# Side-chain substitutions in an amidohydrolase minibinder

The target is an amidohydrolase from Desulfobacterales.

Target sequence: MPIIVIDSHYPPSINQDVLTTWLGAMEKYPRPEDLFKTLIQSAVSSNYDGLRVFSAFQTNPGKYEEAAAYFTKFMTSFFHIEDYYYEMSTWATIEEAMESIGAKMPERS

Starting binder: SEAEYYERKLEELSREAREAIEAGDEIAVSFVAMEMLEVAYELAKAEGPEGETEEERIARMRRRLREALDRLPPNKTINHLRRELQ

Predicted structure:
């Protein structure tokens, strides 16, 4: 099942705007119940360039396109914030990657 | 229960936020507040009755988040978020 990753970066000076926007986005685009499971709930980092927030969501079987559409809509809430940057990417699990090339995961005993 | 898990997690985050505020670590405060928001949503979802509307769930999330933030010492980021929850 593909994993959707959202990795954002922004300066601390806009932190309050980002938090307020996130609250509003959760209200406008509430998390769907059956599209994905949250794997990483906002892992955080900071450096001289700003704040970084990393989230990962494992999509449920057959739900990738719907989940991706949801996150795309959710992230439109942030389009008005200058200096807020994010990347959305899709990752296969190692098990899925091996299955796509006809391989099996090794069994261990 | 799932609600008990998220309630406990929200309490843990409240302690982390208090420590960050007392340490003057505004970056940590920002990150903990963001995580508190997400956990408050999951708590509201877990506590909610079957068939509740999304509006009802969001109202419960706002209440739970506000309750947790109200227990924290004064802080610029926390106070800003509390005003948005009014």
């Amino acid at each position: 099942m593909p994993i959707i990753v959202i990795d954002s970066h922004y300066p601390p000076s806009i932190n309050q705007d980002v938090l307020t926007t996130w609250l509003g986005a959760m209200e406008k685009y509430p998390r769907p119940e059956d599209l994905f499971k949250t794997l990483i709930q906002s892992a955080v980092s900071s450096n001289y360039d700003g704040l970084r927030v990393f989230s990962a969501f494992q999509t449920n079987p057959g739900k990738y396109e719907e989940a991706a559409a949801y996150f795309t809509k959710f992230m439109t809430s942030f389009f008005h914030i200058e200096d807020y940057y994010y990347e959305m990417s899709t990752w296969a699990t190692i098990e899925e990657a091996m299955e796509s090339i006809g391989a099996k995961m090794p069994e261990r005993s | 229960s799932e609600a008990e898990y998220y309630e406990r997690k929200l309490e843990e985050l409240s302690r982390e936020a208090r420590e960050a505020i007392e340490a003057g670590d505004e970056i940590a405060v920002s990150f903990v507040a963001m995580e508190m928001l997400e956990v408050a949503y999951e708590l509201a979802k877990a506590e909610g009755p079957e068939g509740e509307t999304e509006e009802e769930r969001i109202a419960r999330m706002r209440r739970r988040l506000r309750e947790a933030l109200d227990r924290l010492p004064p802080n610029k980021t926390i106070n800003h978020l509390r005003r948005e929850l009014q």

Every structure and binding outcome here comes from a computed prediction of the interface, not a measurement.

## E38I and R57H

The first candidate combines E38I in helix 2 with R57H in helix 3, and predicted binding is far weaker than for the parent, the best design so far. The binder's E38 rests against target W22 and hydrogen-bonds to Q41 and S42, while its R57 forms a salt bridge with target E33. Isoleucine cannot make those hydrogen bonds, but the candidate has no reliable pose, and neither substitution can be blamed alone.

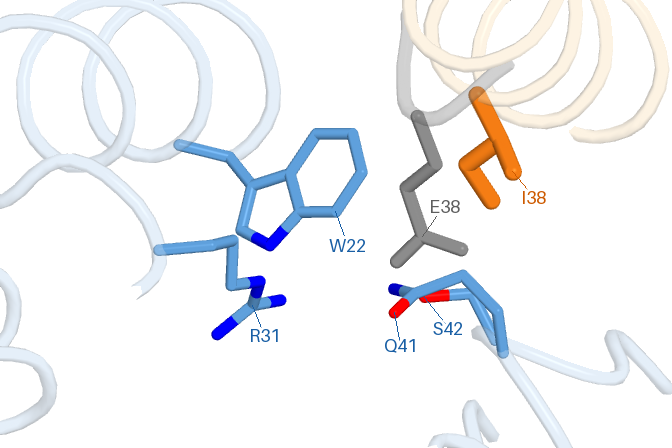
E38I, with the old side chain gray, the new one orange, and target W22, R31, Q41 and S42 blue. These views use one predicted model apiece and draw its polar contacts as dashes; the discussion ignores those that don't recur across predictions.

## E38Q and K45L

Pairing E38Q with K45L in helix 2 leaves predicted binding about the same. Glutamine still touches target W22 and Q41 and hydrogen-bonds to S42, though no longer to Q41. Leucine trades a glancing contact with target E33 for packing against R31. The charge at binder position 38 may be dispensable, unless leucine compensates. The parent stays.

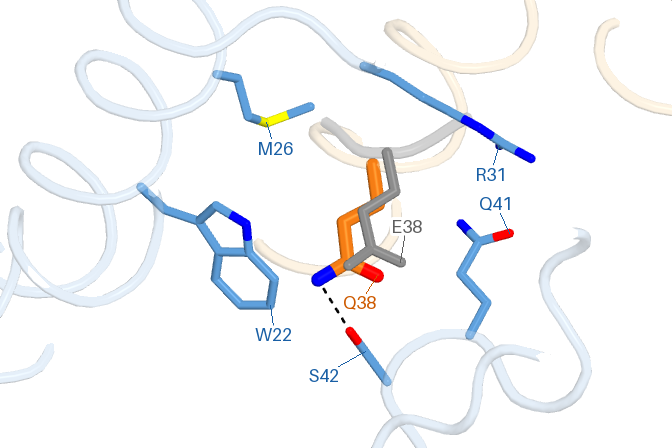
E38Q with target W22, M26, R31, Q41 and S42.

## L85V

L85V, in helix 4, has little effect on predicted binding and is not kept. The shorter valine still reaches target L23, which may explain the tolerance, although binder M34 and M61 lose some packing.

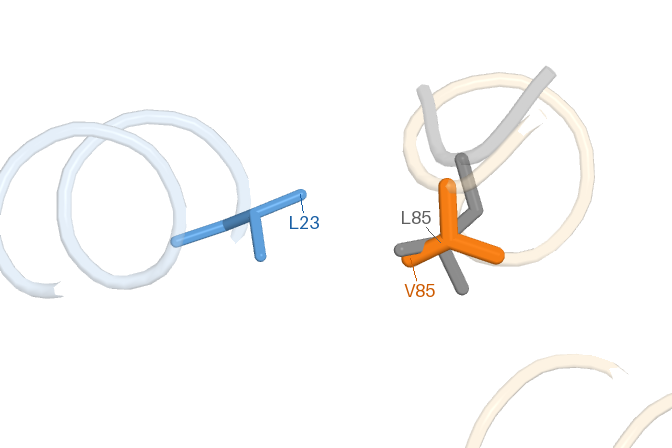
L85V beside target L23.

## I27E and E38S

Together, I27E and E38S in helix 2 are predicted to impair binding. The first puts a charge where isoleucine lies against target S46 and L51, and the second shortens the side chain that reaches target Q41 and S42. Either could hurt, but the modelled pose is too uncertain to show new contacts.

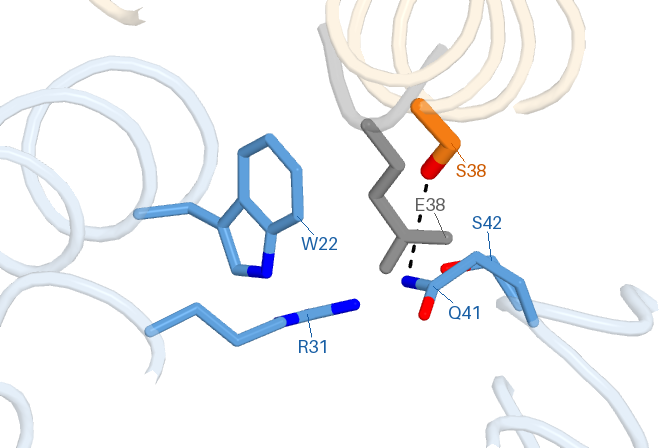
E38S with target W22, R31, Q41 and S42.

## F31A and R64L

With F31A in helix 2 and R64L in helix 3, predicted binding is essentially unchanged. Phenylalanine covers target V44, S45 and L51, whereas alanine reaches only V44. Binder position 64 has no lasting target contact either way. A new contact between binder I27 and target P12 may offset the missing ring. Neither substitution is kept.

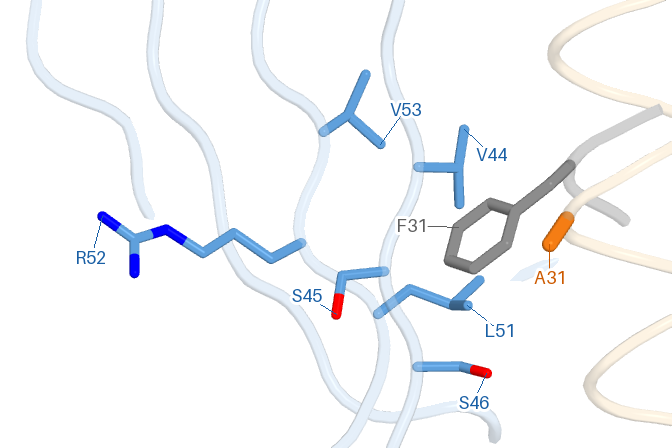
F31A with target V44, S45, S46, L51, R52 and V53.

## L37I

L37I, in helix 2, is predicted to improve binding. Isoleucine retains leucine's contacts with target W22 and L23 and adds L19, so branching nearer the backbone may fit this hydrophobic helix face better. The gain comes even though binder M61 leaves target L23 and binder H80 loses its hydrogen bond to target T20. This candidate becomes the parent.

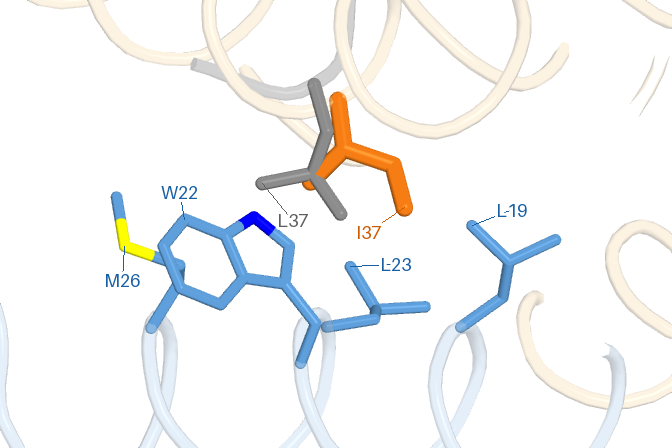
L37I with target L19, W22, L23 and M26.

## E54R

Reversing a charge in helix 3 with E54R makes no real difference to predicted binding. Both side chains lie against target P30. Arginine removes a negative charge close to target E33, but any relief from repulsion seems too small to matter, and the parent stands.

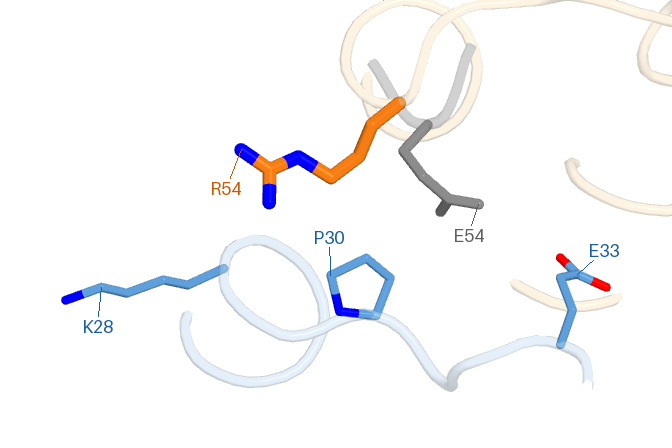
E54R with target K28, P30 and E33.

## E38T and R62N

Predicted binding is much weaker with E38T in helix 2 and R62N in helix 3. Threonine touches target Q41 but loses W22 and the hydrogen bonds to Q41 and S42. Asparagine only grazes target E27, where arginine makes a salt bridge. Both polar anchors are gone, and their shares of the damage cannot be separated.

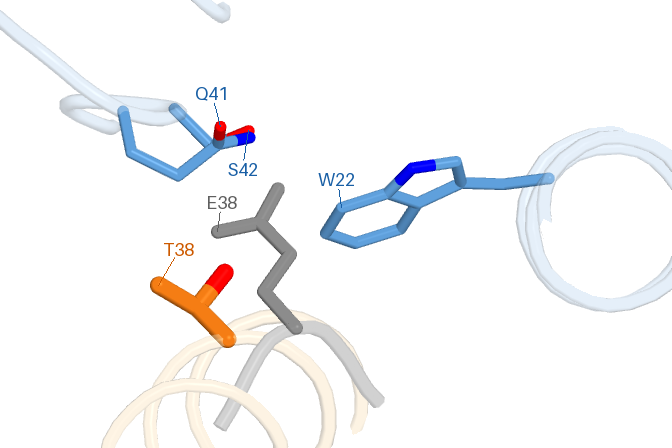
E38T with target W22, Q41 and S42.

## A44G and E84P

This candidate carries A44G in helix 2 and E84P in helix 4, and its predicted binding is stronger. Binder position 44 makes no consistent target contact before or after. Glutamate at 84 sits against target T20, while proline only brushes T20 and L23. These contacts do not explain the gain, and both new residues usually destabilize helices. The pair is carried forward together.

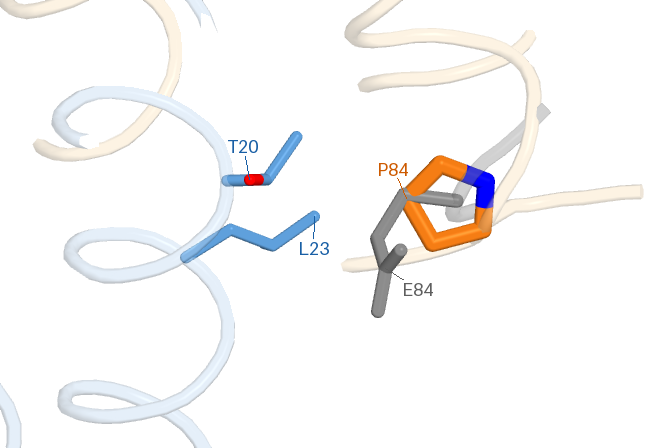
E84P beside target T20 and L23.

## E54D

Predicted binding holds level with E54D in helix 3. Aspartate keeps the charge and, though shorter, still meets target P30, a contact that appears undemanding. The parent retains glutamate.

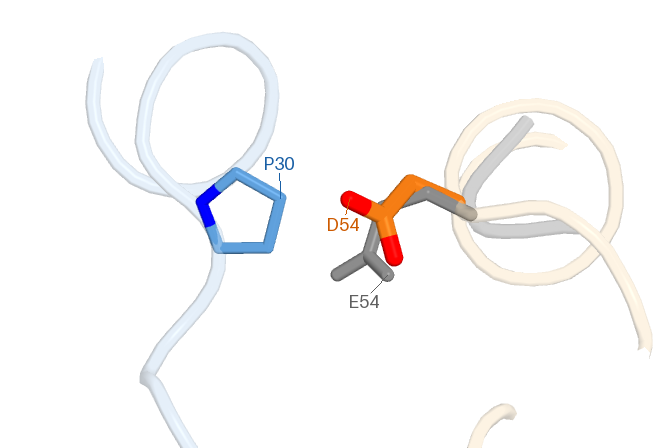
E54D beside target P30.

## R62K

The helix 3 substitution R62K is predicted to impair binding. Lysine preserves both the packing and the salt bridge with target E27, but neighbouring binder M61 shifts from target E27 to L23. Positive charge alone seems insufficient, perhaps because arginine's longer reach and flat guanidinium group give better geometry.

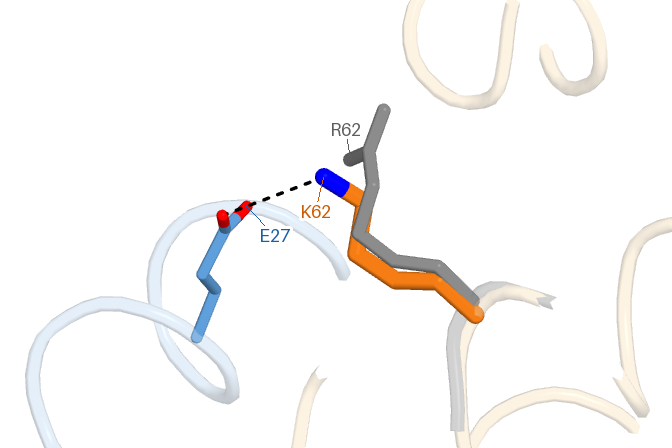
R62K beside target E27.

## S30M

S30M, in helix 2, makes predicted binding far weaker. Serine hydrogen-bonds to target N15, and methionine replaces that bond with packing against target Y10, N15, L19 and L51. More contact need not mean a better fit: the larger side chain may crowd the site and leave the asparagine without a polar partner.

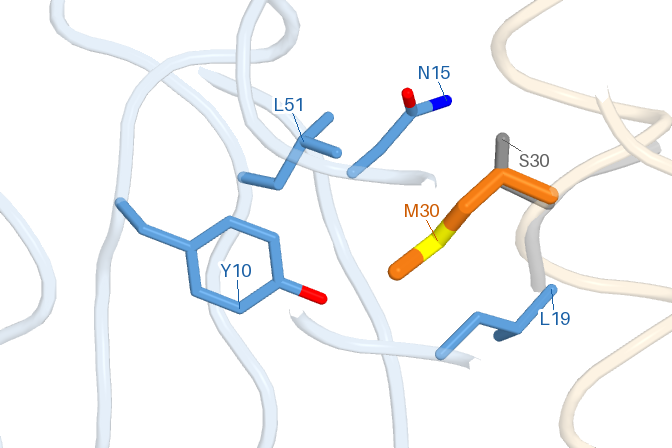
S30M with target Y10, N15, L19 and L51.

## E7R

With E7R in helix 1, predicted binding is stronger. Neither residue has a persistent target contact. Elsewhere, binder P84 settles against target T20, and binder R57 loses its salt bridge with target E33. The contacts offer no clear explanation, though an indirect effect of charge is possible. E7R joins the parent.

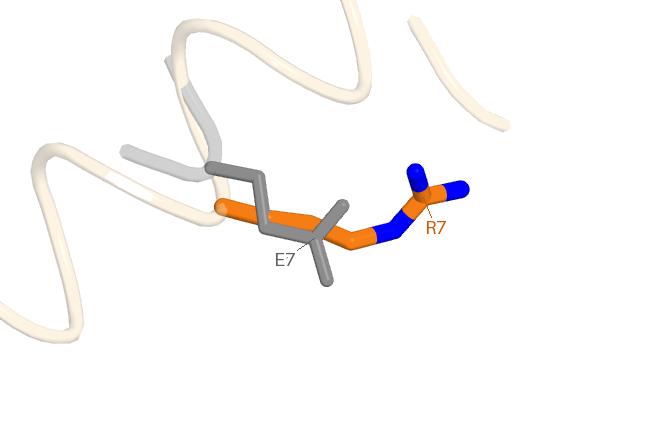
E7R, with no target residue near enough to draw.

## R62K alongside R7

On the parent that now carries R7, R62K again gives weaker predicted binding. Lysine maintains the salt bridge to target E27, while binder M61 and P84 lose their packing on target E27 and T20, respectively. The repeat supports a preference for arginine itself.

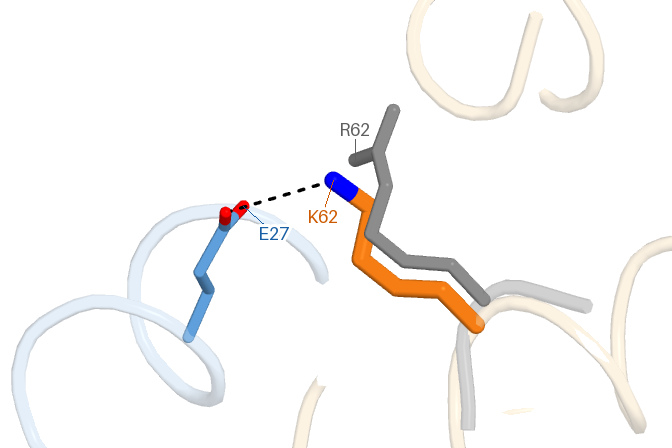
R62K and target E27.

## F31R

Placing arginine in helix 2 through F31R is predicted to impair binding. It keeps phenylalanine's contact with target V44 but gives up S45 and L51. Alanine, paired with R64L in an earlier parent, loses the same contacts without a penalty, so the likelier problem is a long, charged side chain on a largely hydrophobic patch.

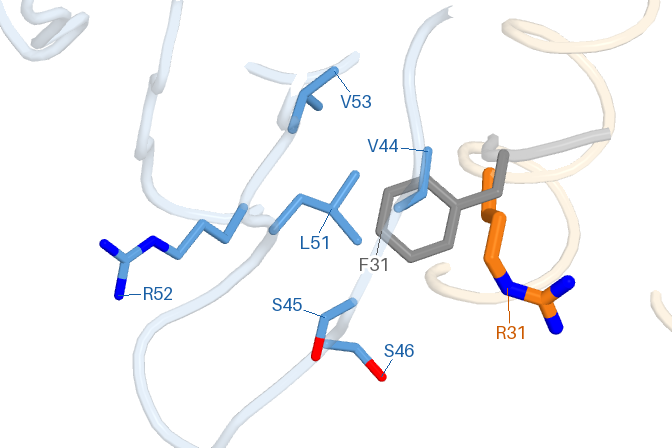
F31R with target V44, S45, S46, L51, R52 and V53.

## K76T

K76T, in helix 4, sharply weakens predicted binding. Lysine and threonine both merely skim target Q16, so direct contact does not explain the drop. Binder M61 and P84 lose packing on target E27 and T20, respectively, which may reflect a change in how the helices sit.

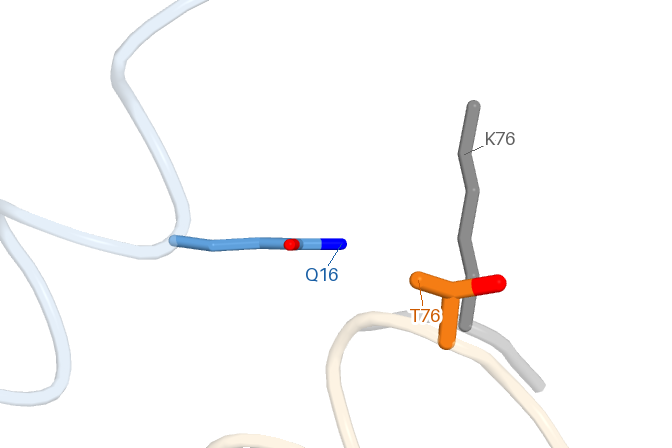
K76T beside target Q16.

## H80N

The candidate with H80N in helix 4 has weaker predicted binding. Histidine rests against target Q16, whereas asparagine makes only faint contact with Q16 and T20. Binder P84 also loses its packing on target T20, although binder I58 gains target P30. The ring may help seat helix 4.

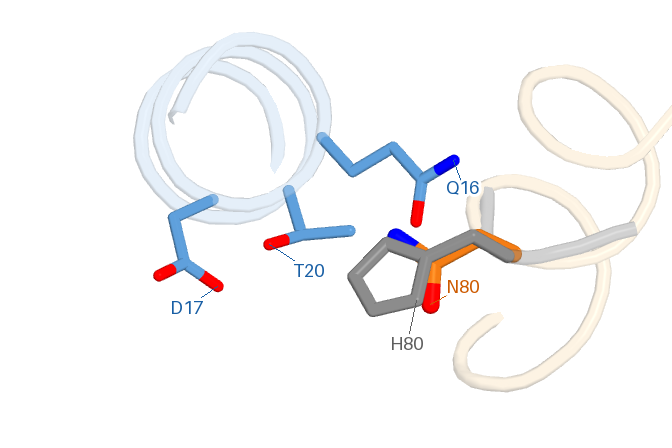
H80N with target Q16, D17 and T20.

## The design with E7R, L37I, A44G and E84P

The best design overall carries E7R, L37I, A44G and E84P. Its predicted binding is far stronger than the starting binder's, and its interface is modelled with confidence.

Final binder: SEAEYYRRKLEELSREAREAIEAGDEIAVSFVAMEMIEVAYELGKAEGPEGETEEERIARMRRRLREALDRLPPNKTINHLRRPLQ

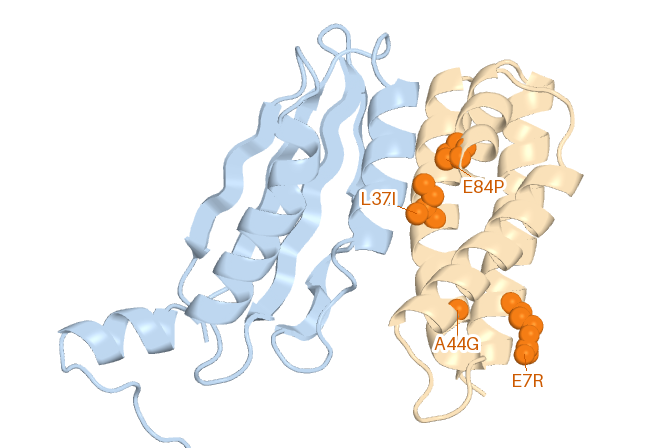
The final complex, with the target pale blue, the binder pale orange and side chains that differ from the start as orange spheres.

## What this target wants from a binder

The predictions favor a hydrophobic face on binder helix 2. Its I27, F31, A33, M34 and I37 cover a target surface that includes L19, W22, L23, V44, L51 and V53, with isoleucine preferred to leucine at 37. Binder Y41 extends the interface to target M26, P30 and R31, while binder L81 and L85 meet target L23 from helix 4.

Around that face, they favor well-fitted polar side chains on the binder: a small serine at 30 for target N15, glutamate or possibly glutamine at 38 for target Q41 and S42, arginine at 62 for target E27, and histidine at 80 for target Q16. Binder R7, K76 and the G44/P84 pair are also preferred, for reasons the contacts leave open. Positions 54 and 85 tolerate the substitutions tried.

The predictions argue against a bulky replacement at binder position 30, arginine at 31, lysine at 62, threonine at 76 and asparagine at 80. Short or nonpolar side chains at 38 also look risky, though that evidence comes only from paired substitutions.